The target, an archaeal radical SAM protein, poses a problem of mixed chemistry: its largely helical site sets greasy side chains close to acidic and basic ones. A binder must cover the former while accommodating the latter.

Target sequence: MFIDVCFPKNNEEEFLRTAERLSIGGLCFVYGGQAMGQIVHGKMPVWSASSGAAKIPGTLFGLVPLSRNISKAGKIVYYYIPAEEKPRFHYPLKEINQVVMKDLKMHGRILGFSFASVLHGSPKDIEKIRFVAGLAEKYKVKTFFASFAASPEELRSEKEMLGAARAMRMKCGIGVPEDFLSADNKNF

Starting minibinder, 64 residues: MTKKERKEMVREIREFLAEHRDYPDFFEFVREIAESQGLSISEIEKLSDLDIRLLVALIKVIRR

A model of the two together, with the target as the first chain:
Amino acid sequence: MFIDVCFPKNNEEEFLRTAERLSIGGLCFVYGGQAMGQIVHGKMPVWSASSGAAKIPGTLFGLVPLSRNISKAGKIVYYYIPAEEKPRFHYPLKEINQVVMKDLKMHGRILGFSFASVLHGSPKDIEKIRFVAGLAEKYKVKTFFASFAASPEELRSEKEMLGAARAMRMKCGIGVPEDFLSADNKNF
Amino acid sequence: MTKKERKEMVREIREFLAEHRDYPDFFEFVREIAESQGLSISEIEKLSDLDIRLLVALIKVIRR
Repeated sequence: MFIDVCFPKNNEEEFLRTAERLSIGGLCFVYGGQAMGQIVHGKMPVWSASSGAAKIPGTLFGLVPLSRNISKAGKIVYYYIPAEEKPRFHYPLKEINQVVMKDLKMHGRILGFSFASVLHGSPKDIEKIRFVAGLAEKYKVKTFFASFAASPEELRSEKEMLGAARAMRMKCGIGVPEDFLSADNKNF
Repeated sequence: MTKKERKEMVREIREFLAEHRDYPDFFEFVREIAESQGLSISEIEKLSDLDIRLLVALIKVIRR
């Protein structure tokens, strides 16, 4: 089942309608510290996550941008965003290397790749995503490709997500692993 | 995006699609995007600016 990830802005209903039209199997809604007073009512399974390691009450897991510091504790999903707007000291991938991948593997963390970043990214950003995905594969880190959509227009069907991954030569699953979303799985 | 920039990007995409035997995964990706919007692969000029930009970016990555 394709379970996507998105960042609602009081538009959960629009996300659900678009996901239904695209035959997306379920949605993880990510919230960034605001009250989660929205009533989520849909025809598909829905999960709630917090933006960041700090758990917002009522969320299942934290969604954290990949960095060199990998937490040993908490139910956390890491995801990679190219640092497209920040000048680096001409070391664009210095912080994301084999040590980070070994830490992800050692702590049983999964790593997500953002289609929204591909959709909006420069060729250089797309190459960074491909490189990090290849590095994760080399070190046997469990990975997935999902929209990480900031708006319903950034959602894509499972077929489109597969097509994008193949065109980029990425060998990752599509959508959030279902076993991670189980209440019994503590390793994420 | 300007109308001129869009026209150039569509042309670049069409030229690359003519090489579809060399890049079948890209061809299939473009077809999936078009079909999801009720379009055929011959109607890529009707795609959103966002999709057009994505396709050009992928072409540049593939060619490296």

Each step mutates the template, meaning the best binder so far, and is compared with it. All structures and binding effects here are computed estimates that only experiments could confirm.

## Step 1: Asp51Trp

Binder Asp51 forms a salt bridge with target Arg156. What happens with tryptophan in its place?

Prediction: Affinity is expected to stay about level, and the template stands. Trp51 lies against target Phe115, Arg156 and Glu160, perhaps offsetting the lost bridge.

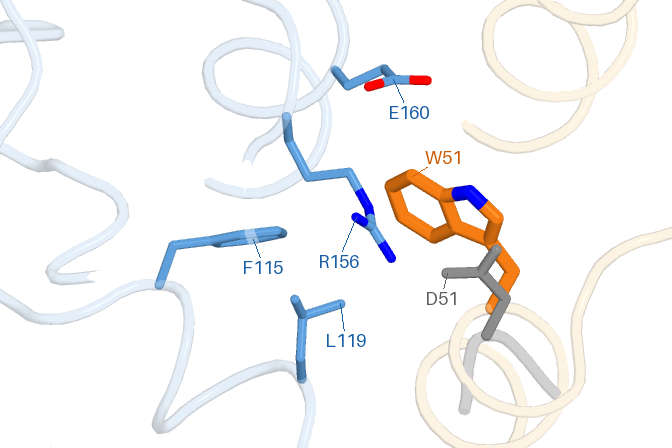
Asp51Trp near target Phe115, Leu119, Arg156 and Glu160, with the old side chain gray, the new one orange and target residues blue. In every panel, a dashed line is a polar contact in that particular model; the text follows the consensus of the predictions, so the two can differ.

## Step 2: Glu32Arg

Glu32, on the binder's second helix, rests against target Lys159. What does reversing its charge do?

Prediction: A large predicted loss rules it out. No reliable bound arrangement emerges; repulsion between arginine and the target lysine is a plausible cause.

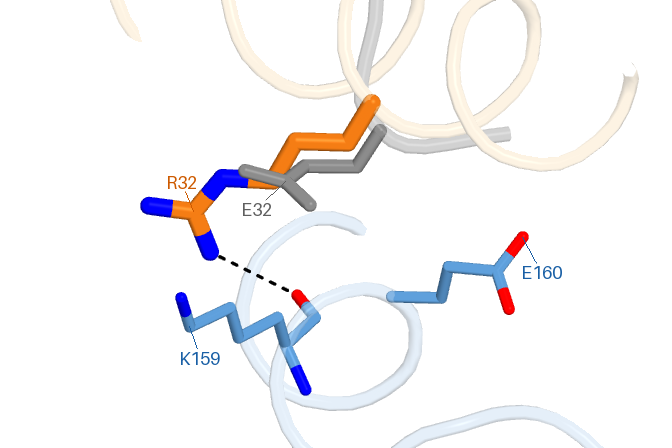
Glu32Arg beside target Lys159 and Glu160.

## Step 3: Leu50Ala and Val61Ile

On the binder's third helix, Leu50 touches target Leu119 and His120, while Val61 meets target Pro123, Ile126, Glu127 and Arg130. How does shrinking one and enlarging the other fare?

Prediction: The pair underperforms in silico and is dropped. Ala50 keeps only target Leu119, and Ile61 only Ile126 and Glu127. Thinner packing at either position could be responsible.

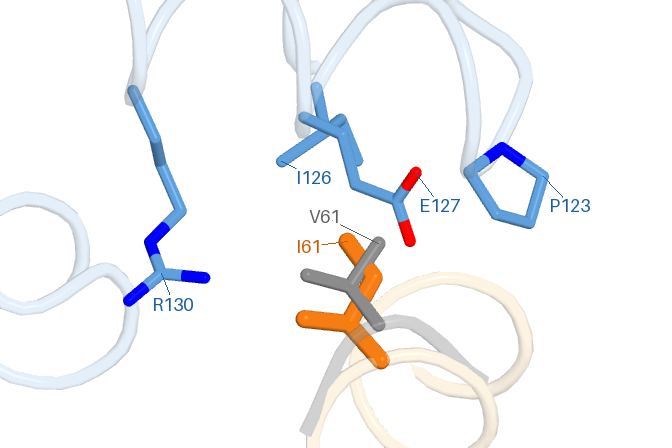
Val61Ile among target Pro123, Ile126, Glu127 and Arg130.

## Step 4: Val61Arg

Binder Val61 touches both target Glu127 and Arg130. How would arginine do between these charges?

Prediction: It is expected to reduce affinity sharply, so valine stays. The complex cannot be modelled with confidence, suggesting that a long, charged side chain fits poorly beside target Pro123 and Ile126.

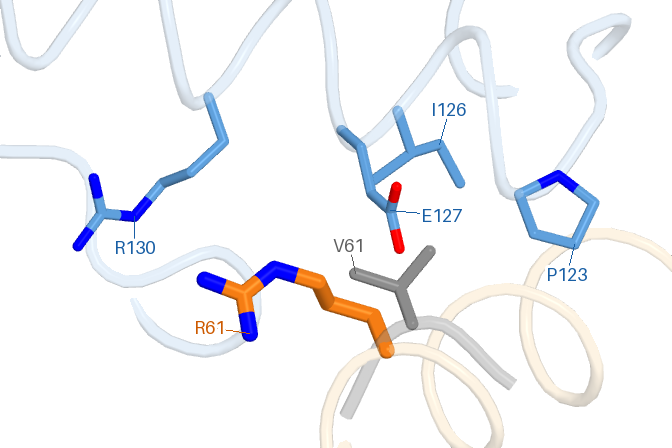
Val61Arg with target Pro123, Ile126, Glu127 and Arg130.

## Step 5: Phe29Asn and Ser36Asp

Binder Phe29 covers target Gly163 and Ala164, and Ser36 hydrogen-bonds to target Glu160. What follows from making both more polar?

Prediction: The result is a predicted loss, and neither is kept. Asn29 hydrogen-bonds to the backbone of target Ala164 and Asp36 to target Ser157, but Asp36 also sits near the like-charged Glu160. Repulsion or the missing ring may outweigh these bonds.

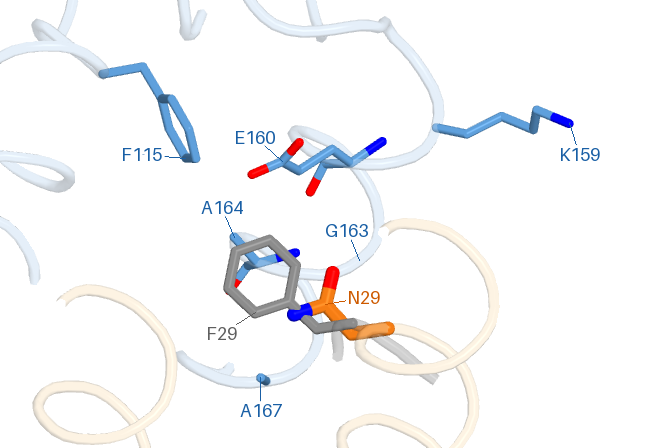
Phe29Asn facing target Glu160, Gly163, Ala164 and Ala167.

## Step 6: Ala57Asn

Binder Ala57 leans on target Pro123, next to a loop. What difference does an amide make?

Prediction: Asn57 is expected to enhance affinity greatly and enters the template. It still touches target Pro123 and adds a hydrogen bond to the backbone of target Gly121, the likely source of the gain.

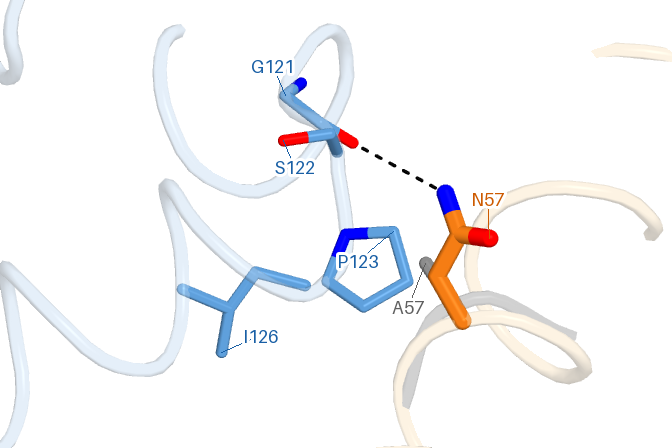
Ala57Asn alongside target Gly121, Ser122, Pro123 and Ile126.

## Step 7: Leu50Pro and Arg63Lys

Binder Leu50 contacts target Leu119 and His120, whereas Arg63 has no lasting partner. Do proline and lysine shift the balance?

Prediction: Predicted affinity hardly moves, so the template is unchanged. Pro50 retains target Leu119, and Lys63 also finds no steady partner. The His120 contact appears dispensable.

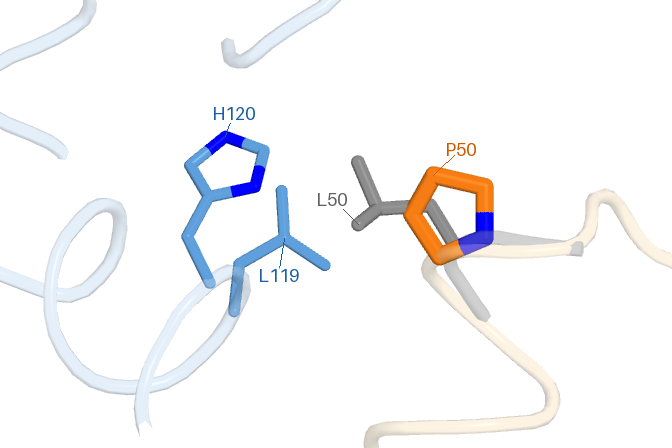
Leu50Pro next to target Leu119 and His120.

## Step 8: Leu54Glu and Ile62Phe

Binder Leu54 nestles against target Phe115, Val118 and Leu119, and Ile62 grazes target Ala167. What comes of introducing an acid and a ring?

Prediction: The pair is expected to hurt badly and is discarded. No trustworthy complex results. Placing charge on a hydrophobic patch is probably costly, though Phe62 may contribute.

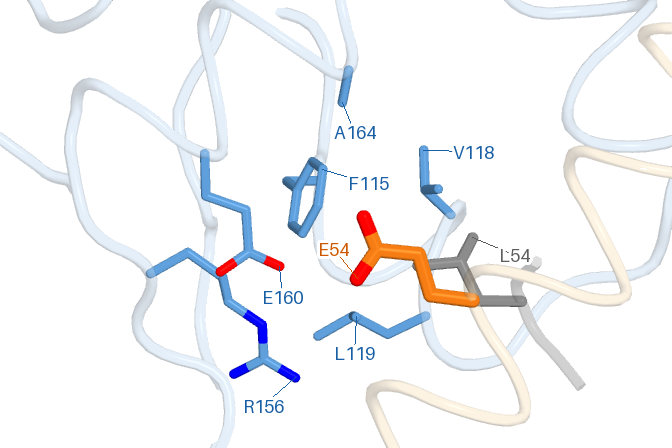
Leu54Glu at target Phe115, Val118 and Leu119.

## Step 9: Asp25Glu and Leu50Val

Binder Asp25 lies against target Arg166, and Leu50 against target Leu119 and His120. How do a longer acid and a shorter hydrophobe compare?

Prediction: Together they outperform the template in silico and are carried forward. Glu25 keeps target Arg166 and forms a salt bridge with Arg169, while Val50 holds target Leu119. Binder Tyr23 also engages target Ala167 and Arg169. These additions may explain the gain, but neither mutation is tested alone.

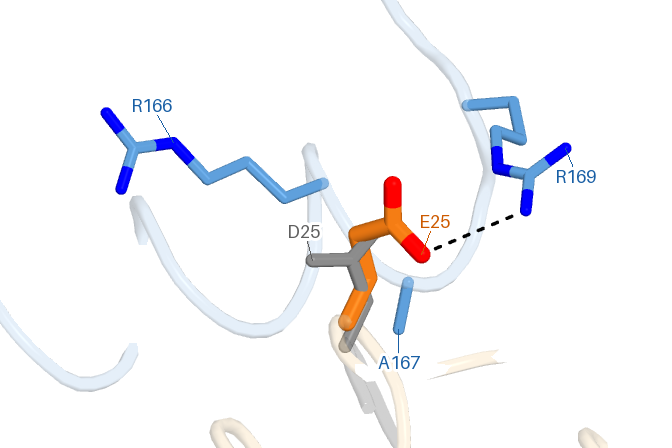
Asp25Glu near target Arg166, Ala167 and Arg169.

## Step 10: Tyr23Lys and Phe29Ala

Binder Tyr23, in a loop, touches target Ala167 and Arg169 and hydrogen-bonds to the former's backbone. Binder Phe29 spans target Gly163, Ala164 and Ala167. What if both rings go?

Prediction: The predicted loss is large, and both rings stay. Lys23 makes no stable contact and Ala29 reaches only target Gly163, so lost coverage is the likely cost.

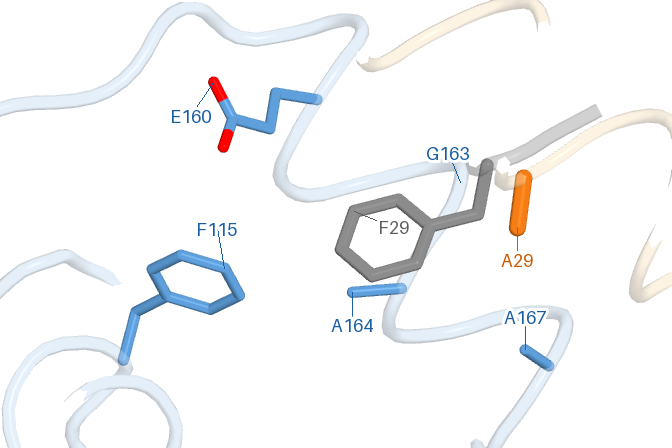
Phe29Ala opposite target Gly163, Ala164 and Ala167.

## Step 11: Glu32Leu and Ser36Arg

Binder Glu32 now touches target Lys159 and Glu160, and Ser36 hydrogen-bonds to that glutamate. What is the effect of removing an acid and adding a base?

Prediction: The combination is expected to help and becomes the template. Leu32 rests on target Lys159, and Arg36 forms a salt bridge with target Glu160 despite pressing against the like-charged Arg156. Better charge matching around Glu160 may reflect either mutation or both.

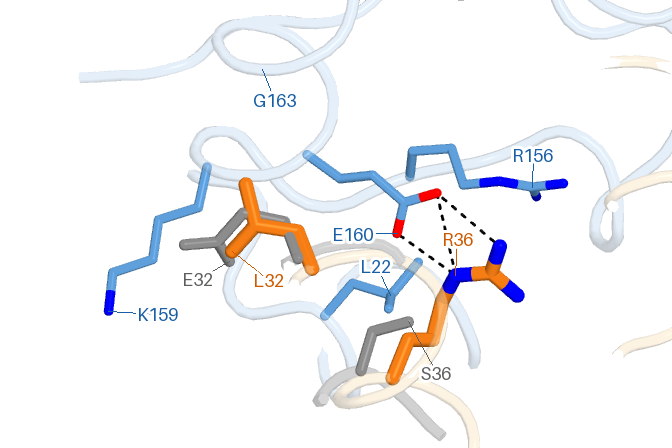
Ser36Arg and Glu32Leu with target Arg156, Lys159 and Glu160.

## Step 12: Glu25Met and Phe29His

At this stage binder Glu25 contacts target Arg166, and Phe29 covers target Glu160, Gly163, Ala164 and Ala167. How do methionine and histidine fare there?

Prediction: They underperform by a wide margin in silico and are set aside. Met25 only brushes target Arg166, His29 misses target Ala167, and binder Tyr23 loses its backbone hydrogen bond. This edge of the interface seems to loosen.

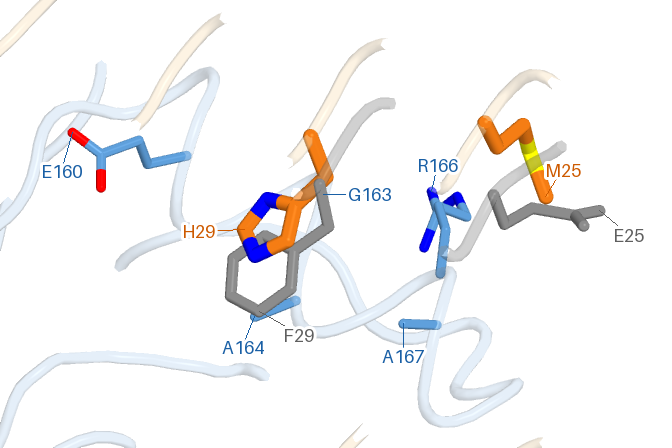
Phe29His and Glu25Met by target Gly163, Ala164, Arg166 and Ala167.

## Step 13: Leu32Asn and Ile33His

Binder Leu32 and Ile33 lie against target Lys159 and Glu160, respectively. How do polar replacements do beside these charges?

Prediction: A steep predicted loss leaves the template in place. Both new residues keep the same partners, so their direct contacts do not explain it. Elsewhere, binder Tyr23 slips off target Arg169, and binder Phe29 off target Ala167.

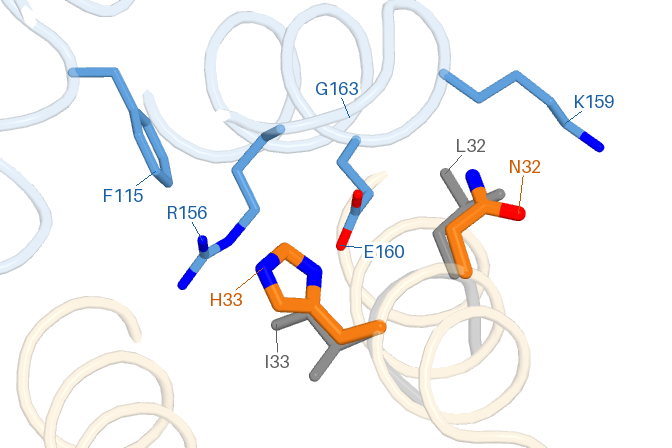
Leu32Asn and Ile33His against target Lys159 and Glu160.

## Step 14: Phe26Asn and Arg64Glu

Binder Phe26 skims target Ala167, and the terminal Arg64 forms a salt bridge with target Glu127. What do an amide and a charge reversal bring?

Prediction: They are expected to reduce affinity severely and are not retained. Asn26 has no steady target contact, and Glu64 places its negative charge near target Glu127. Repulsion probably contributes, though losing Phe26 could also unsettle the binder's fold.

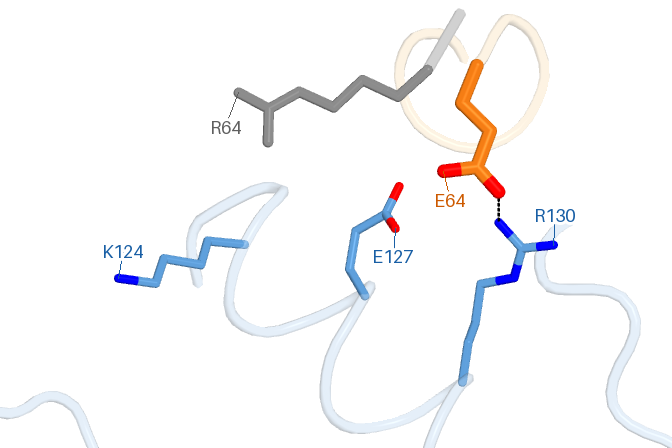
Arg64Glu near target Lys124, Glu127 and Arg130.

## Step 15: Arg36Asn and Leu54Arg

Binder Arg36 pairs with target Glu160, while Leu54 sits on target Phe115, Val118 and Leu119. What happens when the arginine effectively moves to position 54?

Prediction: The move is expected to hurt greatly and is rejected. Asn36 hydrogen-bonds to target Glu160. Arg54 forms a salt bridge with it too, but approaches target Arg156 and gives up Phe115 and Val118. A salt bridge seems a poor substitute for hydrophobic packing here.

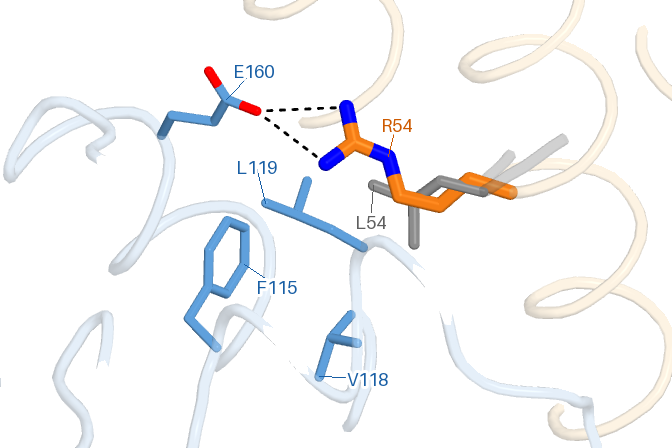
Leu54Arg with target Phe115, Val118, Leu119 and Glu160.

## Step 16: Tyr23Glu and Val61Ile

Binder Tyr23 engages target Ala167 and Arg169, and Val61 meets target Pro123, Ile126, Glu127 and Arg130. How do glutamate and isoleucine compare?

Prediction: This pair brings a predicted loss and is left behind. Glu23 gains a salt bridge with target Arg169 but loses Ala167, while Ile61 keeps valine's partners. The missing tyrosine is a suspect, although Val61Ile also appears in the step 3 loss.

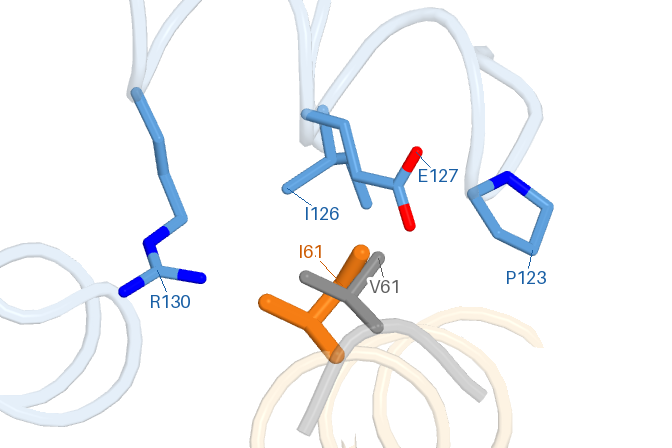
Val61Ile beside target Pro123, Ile126, Glu127 and Arg130.

## What this target wants

The best design carries Asp25Glu, Glu32Leu, Ser36Arg, Leu50Val and Ala57Asn. It far outperforms the starting binder in silico, with a confidently modelled interface.

Final sequence: MTKKERKEMVREIREFLAEHRDYPEFFEFVRLIAERQGLSISEIEKLSDVDIRLLVNLIKVIRR

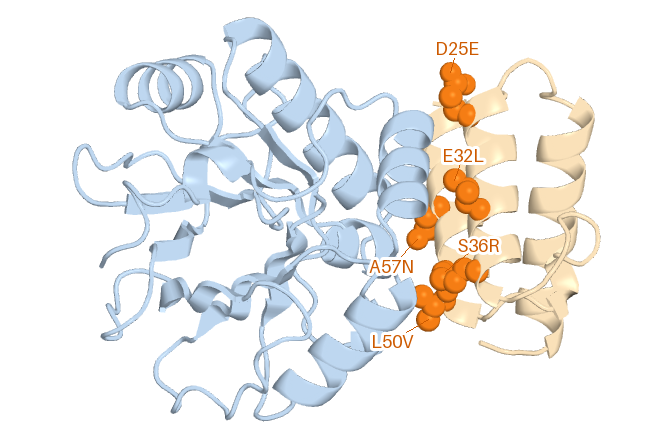
The final complex, with the target pale blue, the binder pale orange and side chains that differ from the start as orange spheres.

The predictions favor nonpolar contacts in the middle of the interface: binder Leu54 on target Phe115, Val118 and Leu119, a compact Val61 by target Pro123 and Ile126, and Phe29 over target Gly163, Ala164 and Ala167. The clearest single gain comes from binder Asn57, whose amide reaches the backbone of target Gly121.

Around these, the predictions favor binder Tyr23 at target Ala167, Glu25 near target Arg166 and Arg169, Leu32 and Ile33 along target Lys159 and Glu160, and arginines at 36 and 64 facing target Glu160 and Glu127. These preferences are less certain because they come from paired mutations. Binder positions 50 and 51 appear more tolerant.

The changes to avoid, by these predictions, are charges at binder positions 54 and 61, arginine at 32, acids at 36 and 64, and loss of the aromatic residues at 23 and 29.